Engineer: How does a binder cover a greasy patch that is edged with negative charge? That is the problem at this site on a bacterial plasmid maintenance system antidote protein of the XRE family.

The target sequence is: MFMRAVHPGQVLKDELGELGITPTEFSRQIEVPPNRVSQIIAGKRSITGDTALRFGHWFGTDPQFWLNLQAQFDLAQADKETGDTIRHLPTRASLPPQPEQPRIV

The starting nanobody is: EVQLVESGGGLVQAGGSLRLSCAASGFTFRLQFMGWYRQAPGKQRVVVASIVTPRFTNYPDSVKGRFTISRDNAKNTVYLQMNSLKPEDTAVYYCAKPKAGNWNEFHWGQGTQVTVSS

Predicted starting complex, target first:
């Protein structure tokens, strides 16, 4: 799937707004502290497996959706911070060929 | 059963516009990665647009600024607005979503032909 980086909290915020439910009421329904949801919306907290399962159950969708958004965001942030340095590192393919065994004369 | 049905393709002159529709059923439509793909004759199927929410869309450079993906959750429909069409845009266009629990595999529609003439 071709995706630009987006913090999952922004997606959550937009979806709750569309449905007309407050973050506080959403937190109550999925049985988490309200600060967990508010921190995710603010981009200060990552979505973990437990959170993804609670979101997936409540929305009636695949929990993997939330984990994949988080993973794409994490990769994009890492690429922005250190991606150029990483691209200059060697790869497995740049390993020199192993010397052949000498032939006996 | 997941069903994706594309429509809106046809013949259009270069510089013209078309709007494709993808009617979706058999799954919870909200909060799905949805995408439009195209396959030109003799070429591989490639992504041309993807959407999560109206605010979060992606496009390759080849169509950015000309194509717009959107969704209507009330109608369970994904759209592709294609403007400033070029002969290079000629292809079969497919709507797709990842399979639940295995995002290396996709559910595909049957496709709709778009032909852009000079």
């Amino acid at each position: 799937m071709f995706m630009r980086a987006v913090h999952p909290g922004q997606v959550l915020k937009d979806e709750l707004g569309e449905l007309g439910i407050t973050p506080t009421e959403f937190s109550r329904q999925i049985e988490v502290p309200p600060n967990r949801v508010s921190q995710i919306i603010a981009g200060k907290r990552s979505i973990t497996g437990d959170t993804a399962l609670r979101f997936g159950h409540w929305f009636g969708t695949d929990p993997q959706f939330w984990l994949n958004l988080q993973a794409q965001f994490d990769l994009a942030q890492a690429d922005k911070e250190t991606g150029d340095t990483i691209r200059h590192l060697p790869t497995r393919a740049s390993l020199p060929p192993q010397p052949e065994q000498p032939r006996i004369v | 059963e997941v069903q994706l049905v594309e429509s809106g393709g046809g013949l259009v002159q270069a510089g013209g516009s078309l709007r494709l529709s993808c009617a979706a059923s058999g799954f919870t439509f909200r909060l799905q990665f949805m995408g439009w793909y195209r396959q030109a004759p003799g070429k591989q199927r490639v992504v041309v647009a993807s959407i999560v929410t109206p605010r979060f869309t992606n496009y390759p450079d080849s169509v950015k600024g000309r194509f717009t993906i959107s969704r209507d959750n009330a109608k369970n429909t994904v759209y592709l607005q294609m403007n400033s069409l070029k002969p290079e845009d000629t292809a079969v266009y497919y709507c797709a979503k990842p399979k639940a629990g295995n995002w290396n595999e996709f559910h595909w529609g049957q496709g709709t032909q778009v032909t852009v003439s000079s």

Analyst: It has to bury nonpolar side chains while leaving the acids with water or polar partners. All structures and outcomes here are computed rather than measured, with each effect judged by comparing predicted interfaces. Numbering is sequential along each chain, not an antibody scheme. Each variant is built on the best design so far, the reference, and compared with it.

Engineer: Take Gly101Val with Phe106Tyr, in the binder's CDR3 loop. The glycine backbone hydrogen-bonds to target Asp62, and the phenylalanine grazes target Met1.

Analyst: Predicted binding is about the same, so the start remains the reference. Val101 has no steady partner, Tyr106 brushes target Phe2, and binder Trp103 shifts from target Gln64 to Gln72. The glycine's hydrogen bond appears dispensable.

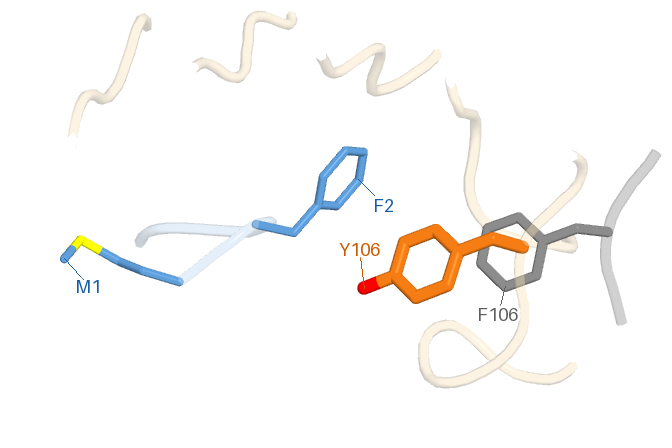
Phe106Tyr beside target Met1 and Phe2, with the old side chain gray, the new one orange and target residues blue. These views use one predicted model apiece and draw its polar contacts as dashes; the text follows the consensus of the predictions, so the two can differ.

Engineer: What about Arg55Lys in CDR2? The arginine forms a salt bridge with target Asp14.

Analyst: The prediction hardly moves, and the reference stands. Lysine lies against Asp14 and keeps the bridge, so either positive side chain seems to serve.

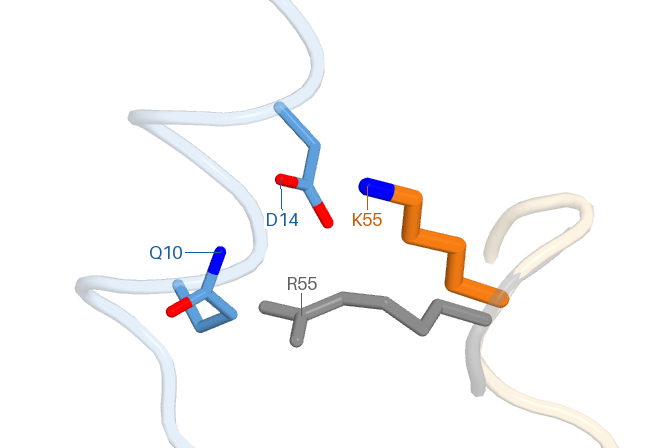
Arg55Lys with target Gln10 and Asp14.

Engineer: Suppose Arg55Lys comes with Phe56Tyr. Next to that salt bridge, the phenylalanine rests on target Val6, Gln10 and Val11.

Analyst: Predicted binding stays level, and neither mutation is kept. Lysine again pairs with Asp14, while tyrosine retains the ring's contacts and hydrogen-bonds to the same acid. Binder Leu31 loses touch with target Trp66. The added hydrogen bond may only repay the cost of displacing water.

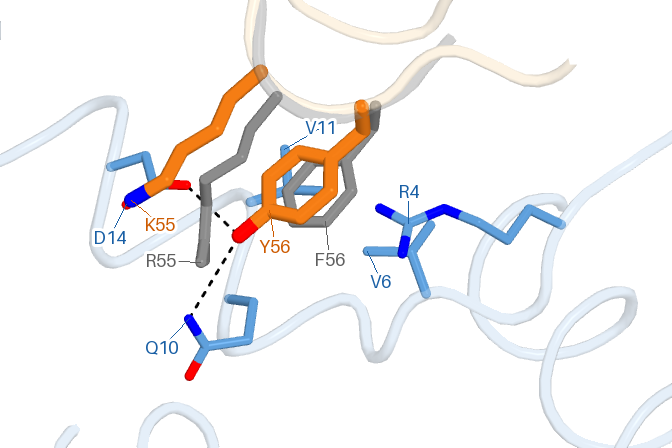
Phe56Tyr and Arg55Lys with target Arg4, Val6, Gln10, Val11 and Asp14.

Engineer: And Phe106Leu, replacing the ring that skims target Met1?

Analyst: It makes no appreciable difference to the prediction, so phenylalanine stays. Leucine finds no lasting contact, which suggests a peripheral position.

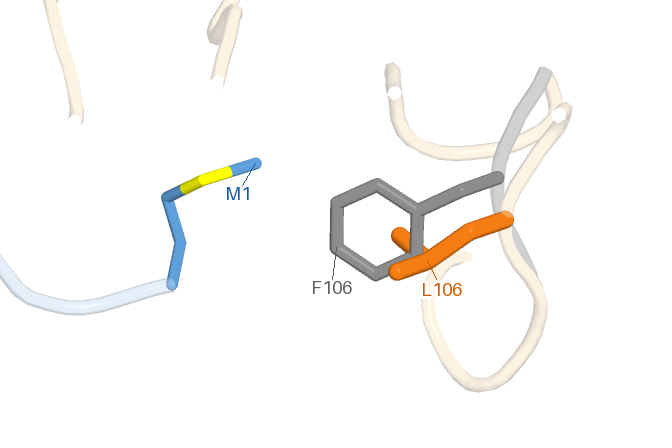
Phe106Leu near target Met1.

Engineer: In CDR1, Phe33 touches target Met1, Met3, Phe65 and Leu69. What does Phe33Leu do?

Analyst: Modelled binding is essentially unchanged, and the reference holds. Leucine reaches only Met3. Binder Gly101 loses its bond to target Asp62, and binder Trp103 trades target Gln64 for Gln72. The ring's wider reach apparently adds little.

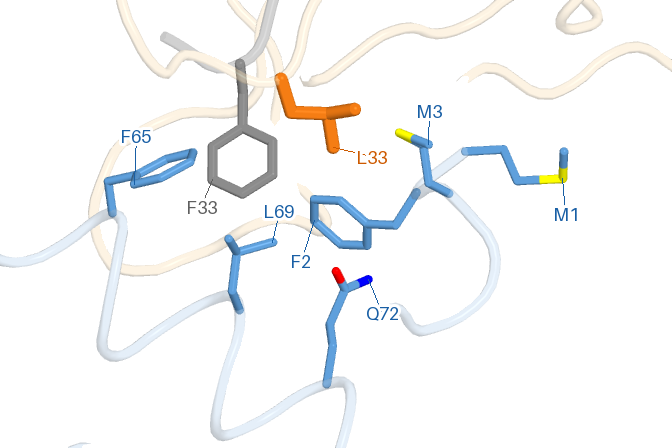
Phe33Leu among target Met1, Phe2, Met3, Phe65, Leu69 and Gln72.

Engineer: How does Asn58Asp fare? This CDR2 asparagine lies along target Phe2, Met3 and Arg4, hydrogen-bonding to the Arg4 backbone.

Analyst: Predicted binding is stronger, and this variant becomes the reference. Aspartate preserves those contacts and adds a salt bridge to Arg4. The likely benefit is a negative charge, in nearly the same shape, facing a positive spot on an otherwise acidic site.

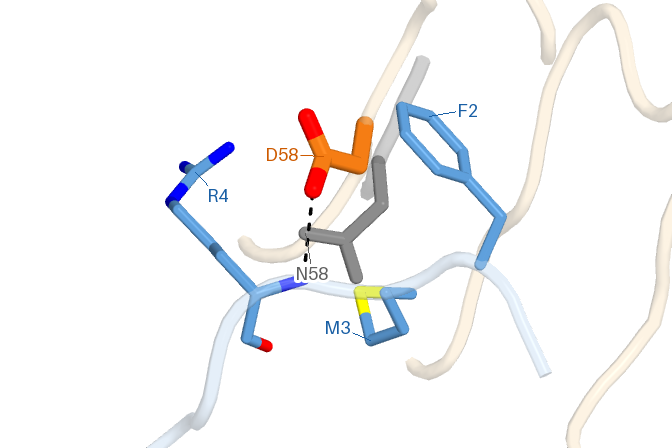
Asn58Asp alongside target Phe2, Met3 and Arg4.

Engineer: Consider Gln32Asn in CDR1 with Trp103Tyr in CDR3. The glutamine just reaches target Phe65, while the tryptophan leans on Phe65 and Asn68.

Analyst: The pair is predicted to bind about as well, and is not carried forward. Asn32 still grazes Phe65, but Tyr103 only brushes target Met1. Binder Asp58 also loses its salt bridge, a reason for caution about that bridge's importance. The contacts don't explain why these losses are tolerated.

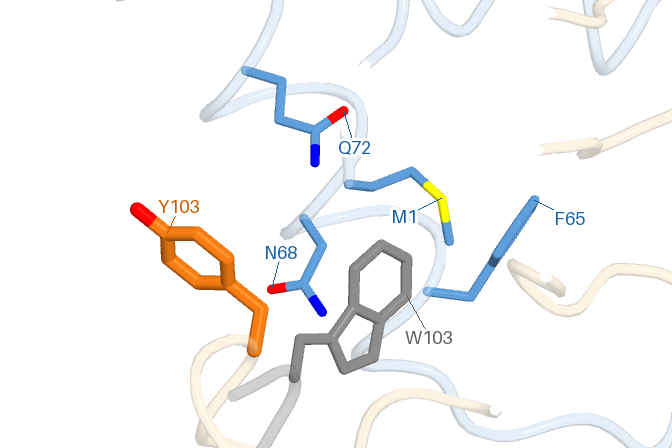
Trp103Tyr with target Met1, Phe65, Asn68 and Gln72.

Engineer: What if Phe33Leu is paired with Val52Ile? In this reference, Phe33 touches target Met1 and Met3, and Val52 in CDR2 sits against target Met3, Val11 and Phe65.

Analyst: Together they strengthen predicted binding, and both enter the reference. Leu33 keeps the methionines, Ile52 contacts Met3 and Phe65, and binder Trp103 gains target Leu69 and Gln72. Isoleucine may fill the nonpolar space more snugly. However, Phe33Leu was neutral only on an earlier reference and Val52Ile is untested alone, so the credit belongs to the pair.

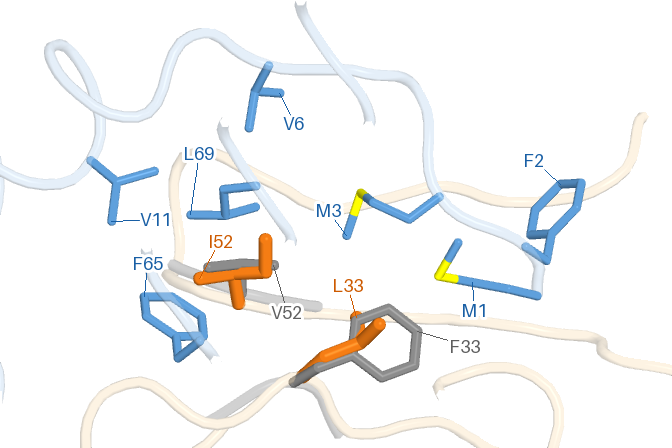
Phe33Leu and Val52Ile among target Met1, Phe2, Met3, Val6, Val11, Phe65 and Leu69.

Engineer: Binder Phe56 still covers target Val6, Gln10 and Val11. What happens with Phe56Leu?

Analyst: Stronger predicted binding makes this the new reference. Leucine keeps those neighbours and adds target Asp14. Binder Ile52 now reaches Val11, and binder Thr53 meets Asp14. In exchange, binder Leu31 loses target Trp66, and binder Val47 and Ser50 lose target Phe2. Perhaps a side chain smaller than phenylalanine or tyrosine lets CDR2 settle closer to the target helix.

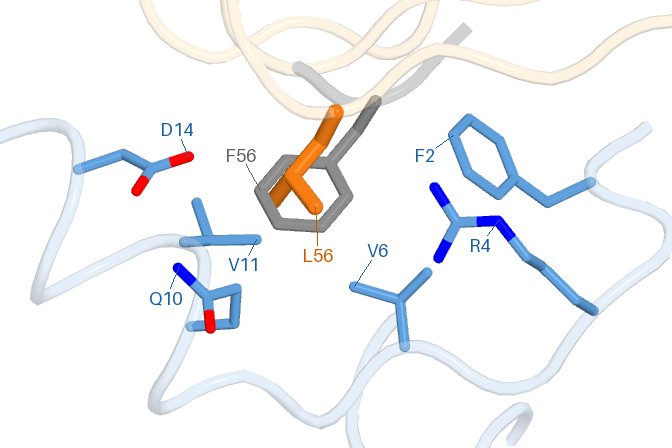
Phe56Leu with target Phe2, Arg4, Val6, Gln10, Val11 and Asp14.

Engineer: In CDR1, how about Thr28Asn with Gln32Asn? The threonine lightly touches target Gly60 and Thr61, and the glutamine skims target Phe65.

Analyst: Computed binding is much as before, so the reference stays. Asn28 hydrogen-bonds to the Gly60 backbone and Asn32 remains at the edge of Phe65, while binder Tyr37 and Phe106 lose target Met1. Small gains and losses may cancel.

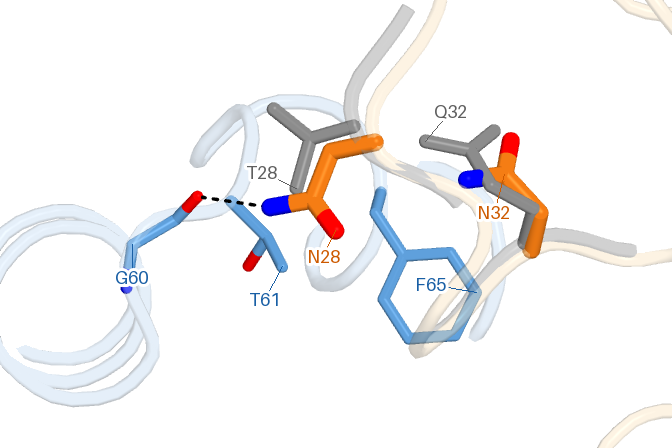
Thr28Asn and Gln32Asn near target Gly60, Thr61 and Phe65.

Engineer: Take Thr53Gly with Trp103Phe. The threonine touches target Val11 and hydrogen-bonds to Asp14. The tryptophan spans target Phe65, Asn68, Leu69 and Gln72.

Analyst: No clear change is predicted, and neither is adopted. Gly53 only grazes Val11, but binder Pro54 meets Asp14, and binder Thr28 and Leu31 pick up target Thr61 and Trp66, respectively. Phe103 holds all the tryptophan's partners except Phe65, so a smaller ring can plausibly do much the same job.

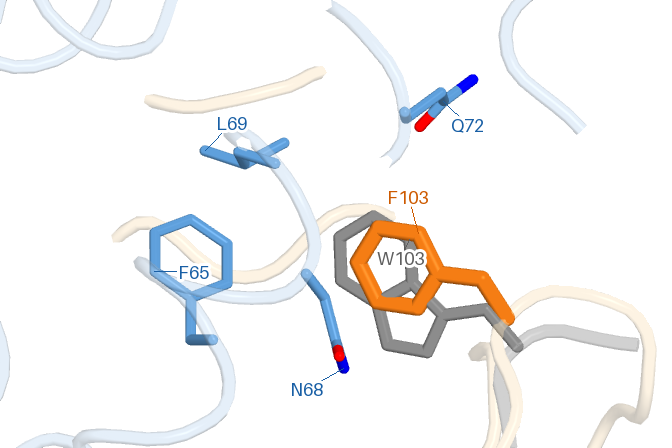
Trp103Phe against target Phe65, Asn68, Leu69 and Gln72.

Engineer: And Arg30Thr with Trp103Val? The CDR1 arginine makes a salt bridge with target Glu15, and the tryptophan covers that same stretch of helix.

Analyst: Predicted binding is far weaker, and the reference is retained. Thr30 has no stable contact, Val103 reaches only target Asn68, and binder Ala100 loses its backbone hydrogen bond to Asn68. Losing the charge pair, the broad aromatic surface or both could be responsible; this variant cannot separate them.

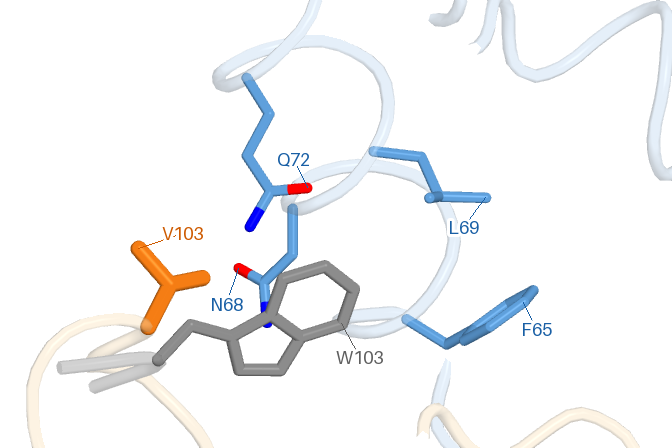
Trp103Val against target Phe65, Asn68, Leu69 and Gln72.

Engineer: What does Arg55Lys do on the present reference, where the arginine simply rests against target Asp14?

Analyst: It leaves predicted binding about where it was, and arginine stays. Lysine touches Asp14 too. Binder Thr28, Arg30 and Leu31 gain contact with target Thr61, Glu15 and Trp66, respectively, without evident benefit. The two basic residues again look interchangeable.

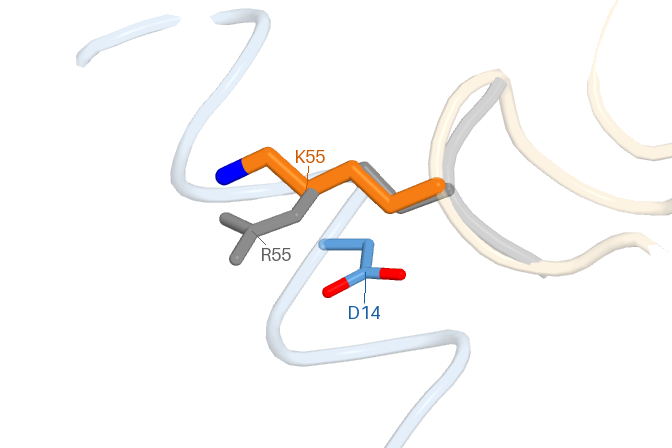
Arg55Lys beside target Asp14.

Engineer: In CDR3, Ala100 hydrogen-bonds through its backbone to target Asn68. What comes of Ala100His?

Analyst: The prediction is roughly a tie, so the reference holds. Histidine bonds to target Asp62 instead, while binder Leu31 regains target Trp66 and binder Val47 regains target Phe2. It looks like an even exchange of polar partners.

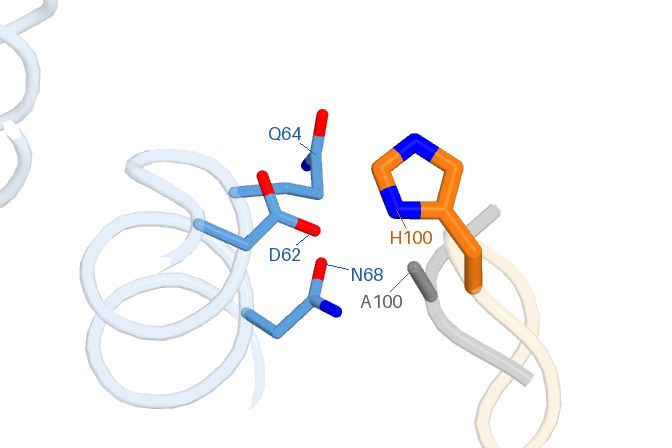
Ala100His with target Asp62, Gln64 and Asn68.

Engineer: How about Pro98Ala with Ala100Asn in that loop? The proline sits against target Met1, and the alanine has its backbone bond to target Asn68.

Analyst: This variant has stronger predicted binding and takes over as the reference. Ala98 makes no steady contact, while Asn100 keeps the backbone bond and also touches target Asp62. In CDR1, Arg30 gains a salt bridge to target Glu18, Thr28 meets target Thr61, and Leu31 meets target Trp66. Removing proline's constraint may let the loops reseat, or asparagine may suit the polar rim, but neither mutation is isolated.

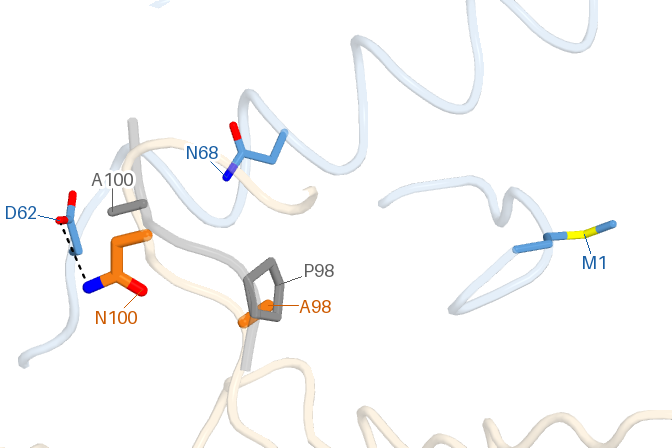
Ala100Asn and Pro98Ala with target Met1, Asp62 and Asn68.

Engineer: Consider Arg30Asn with Leu33Phe. The arginine now bridges target Glu15 and Glu18 and lies against Leu19, and the leucine touches target Met3.

Analyst: The pair weakens predicted binding greatly and is dropped. Asn30 merely skims target Glu15, Phe59 and Thr61, while Phe33 lies on target Met1 and Phe2. Binder Ile52 gains Phe2 and binder Asp58 bonds to the Met3 backbone, but binder Val47 and Ser50 lose Phe2, and binder Thr28 loses Thr61. The missing salt bridges are a plausible cause, since both variants lacking Arg30 fare badly, though each carries another mutation.

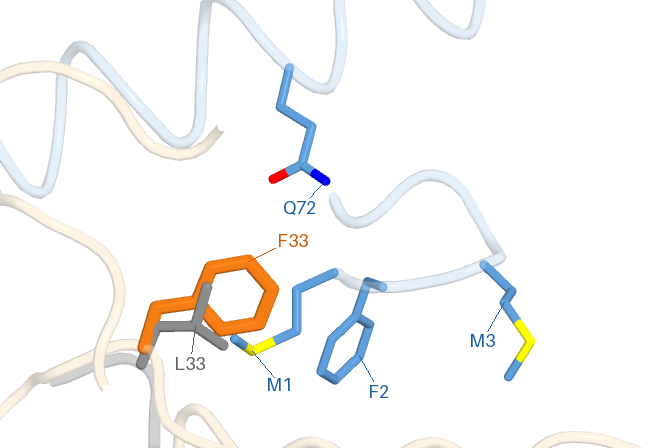
Leu33Phe among target Met1, Phe2, Met3 and Gln72.

Engineer: Which design comes out best overall?

Analyst: The one carrying Phe33Leu, Val52Ile, Phe56Leu, Asn58Asp, Pro98Ala and Ala100Asn. Its predicted binding is far stronger than the start's, and its interface is modelled with confidence.

Its sequence is: EVQLVESGGGLVQAGGSLRLSCAASGFTFRLQLMGWYRQAPGKQRVVVASIITPRLTDYPDSVKGRFTISRDNAKNTVYLQMNSLKPEDTAVYYCAKAKNGNWNEFHWGQGTQVTVSS

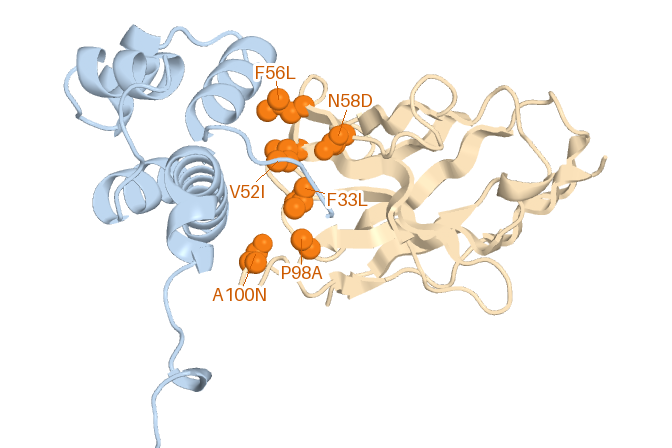
The whole final complex, with the target pale blue, the binder pale orange and side chains that differ from the start as orange spheres.

Engineer: So what does this target want from a binder?

Analyst: The predictions favor aliphatic side chains over the nonpolar patch. Binder Leu31 lies against target Phe59, Phe65 and Trp66, binder Leu33 and Ile52 share target Met3, and binder Leu56 covers target Gln10 and Val11. Binder Trp103 spreads along the helix from target Phe65 to Gln72, and variants with other aromatic rings there are tolerated.

Around the rim, they favor complementary charge and polar partners: binder Arg30 facing target Glu15 and Glu18, and binder Asn100, together with Ala98, for the region of target Asp62 and Asn68. Binder Asp58 is preferred beside target Arg4, although the final model shows its backbone hydrogen bond without the salt bridge.

The changes to avoid are those that remove Arg30 while also putting valine at 103 or phenylalanine at 33. The substitutions at binder positions 32, 55 and 106 offer little, and an extra hydrogen bond is not enough to expect stronger binding.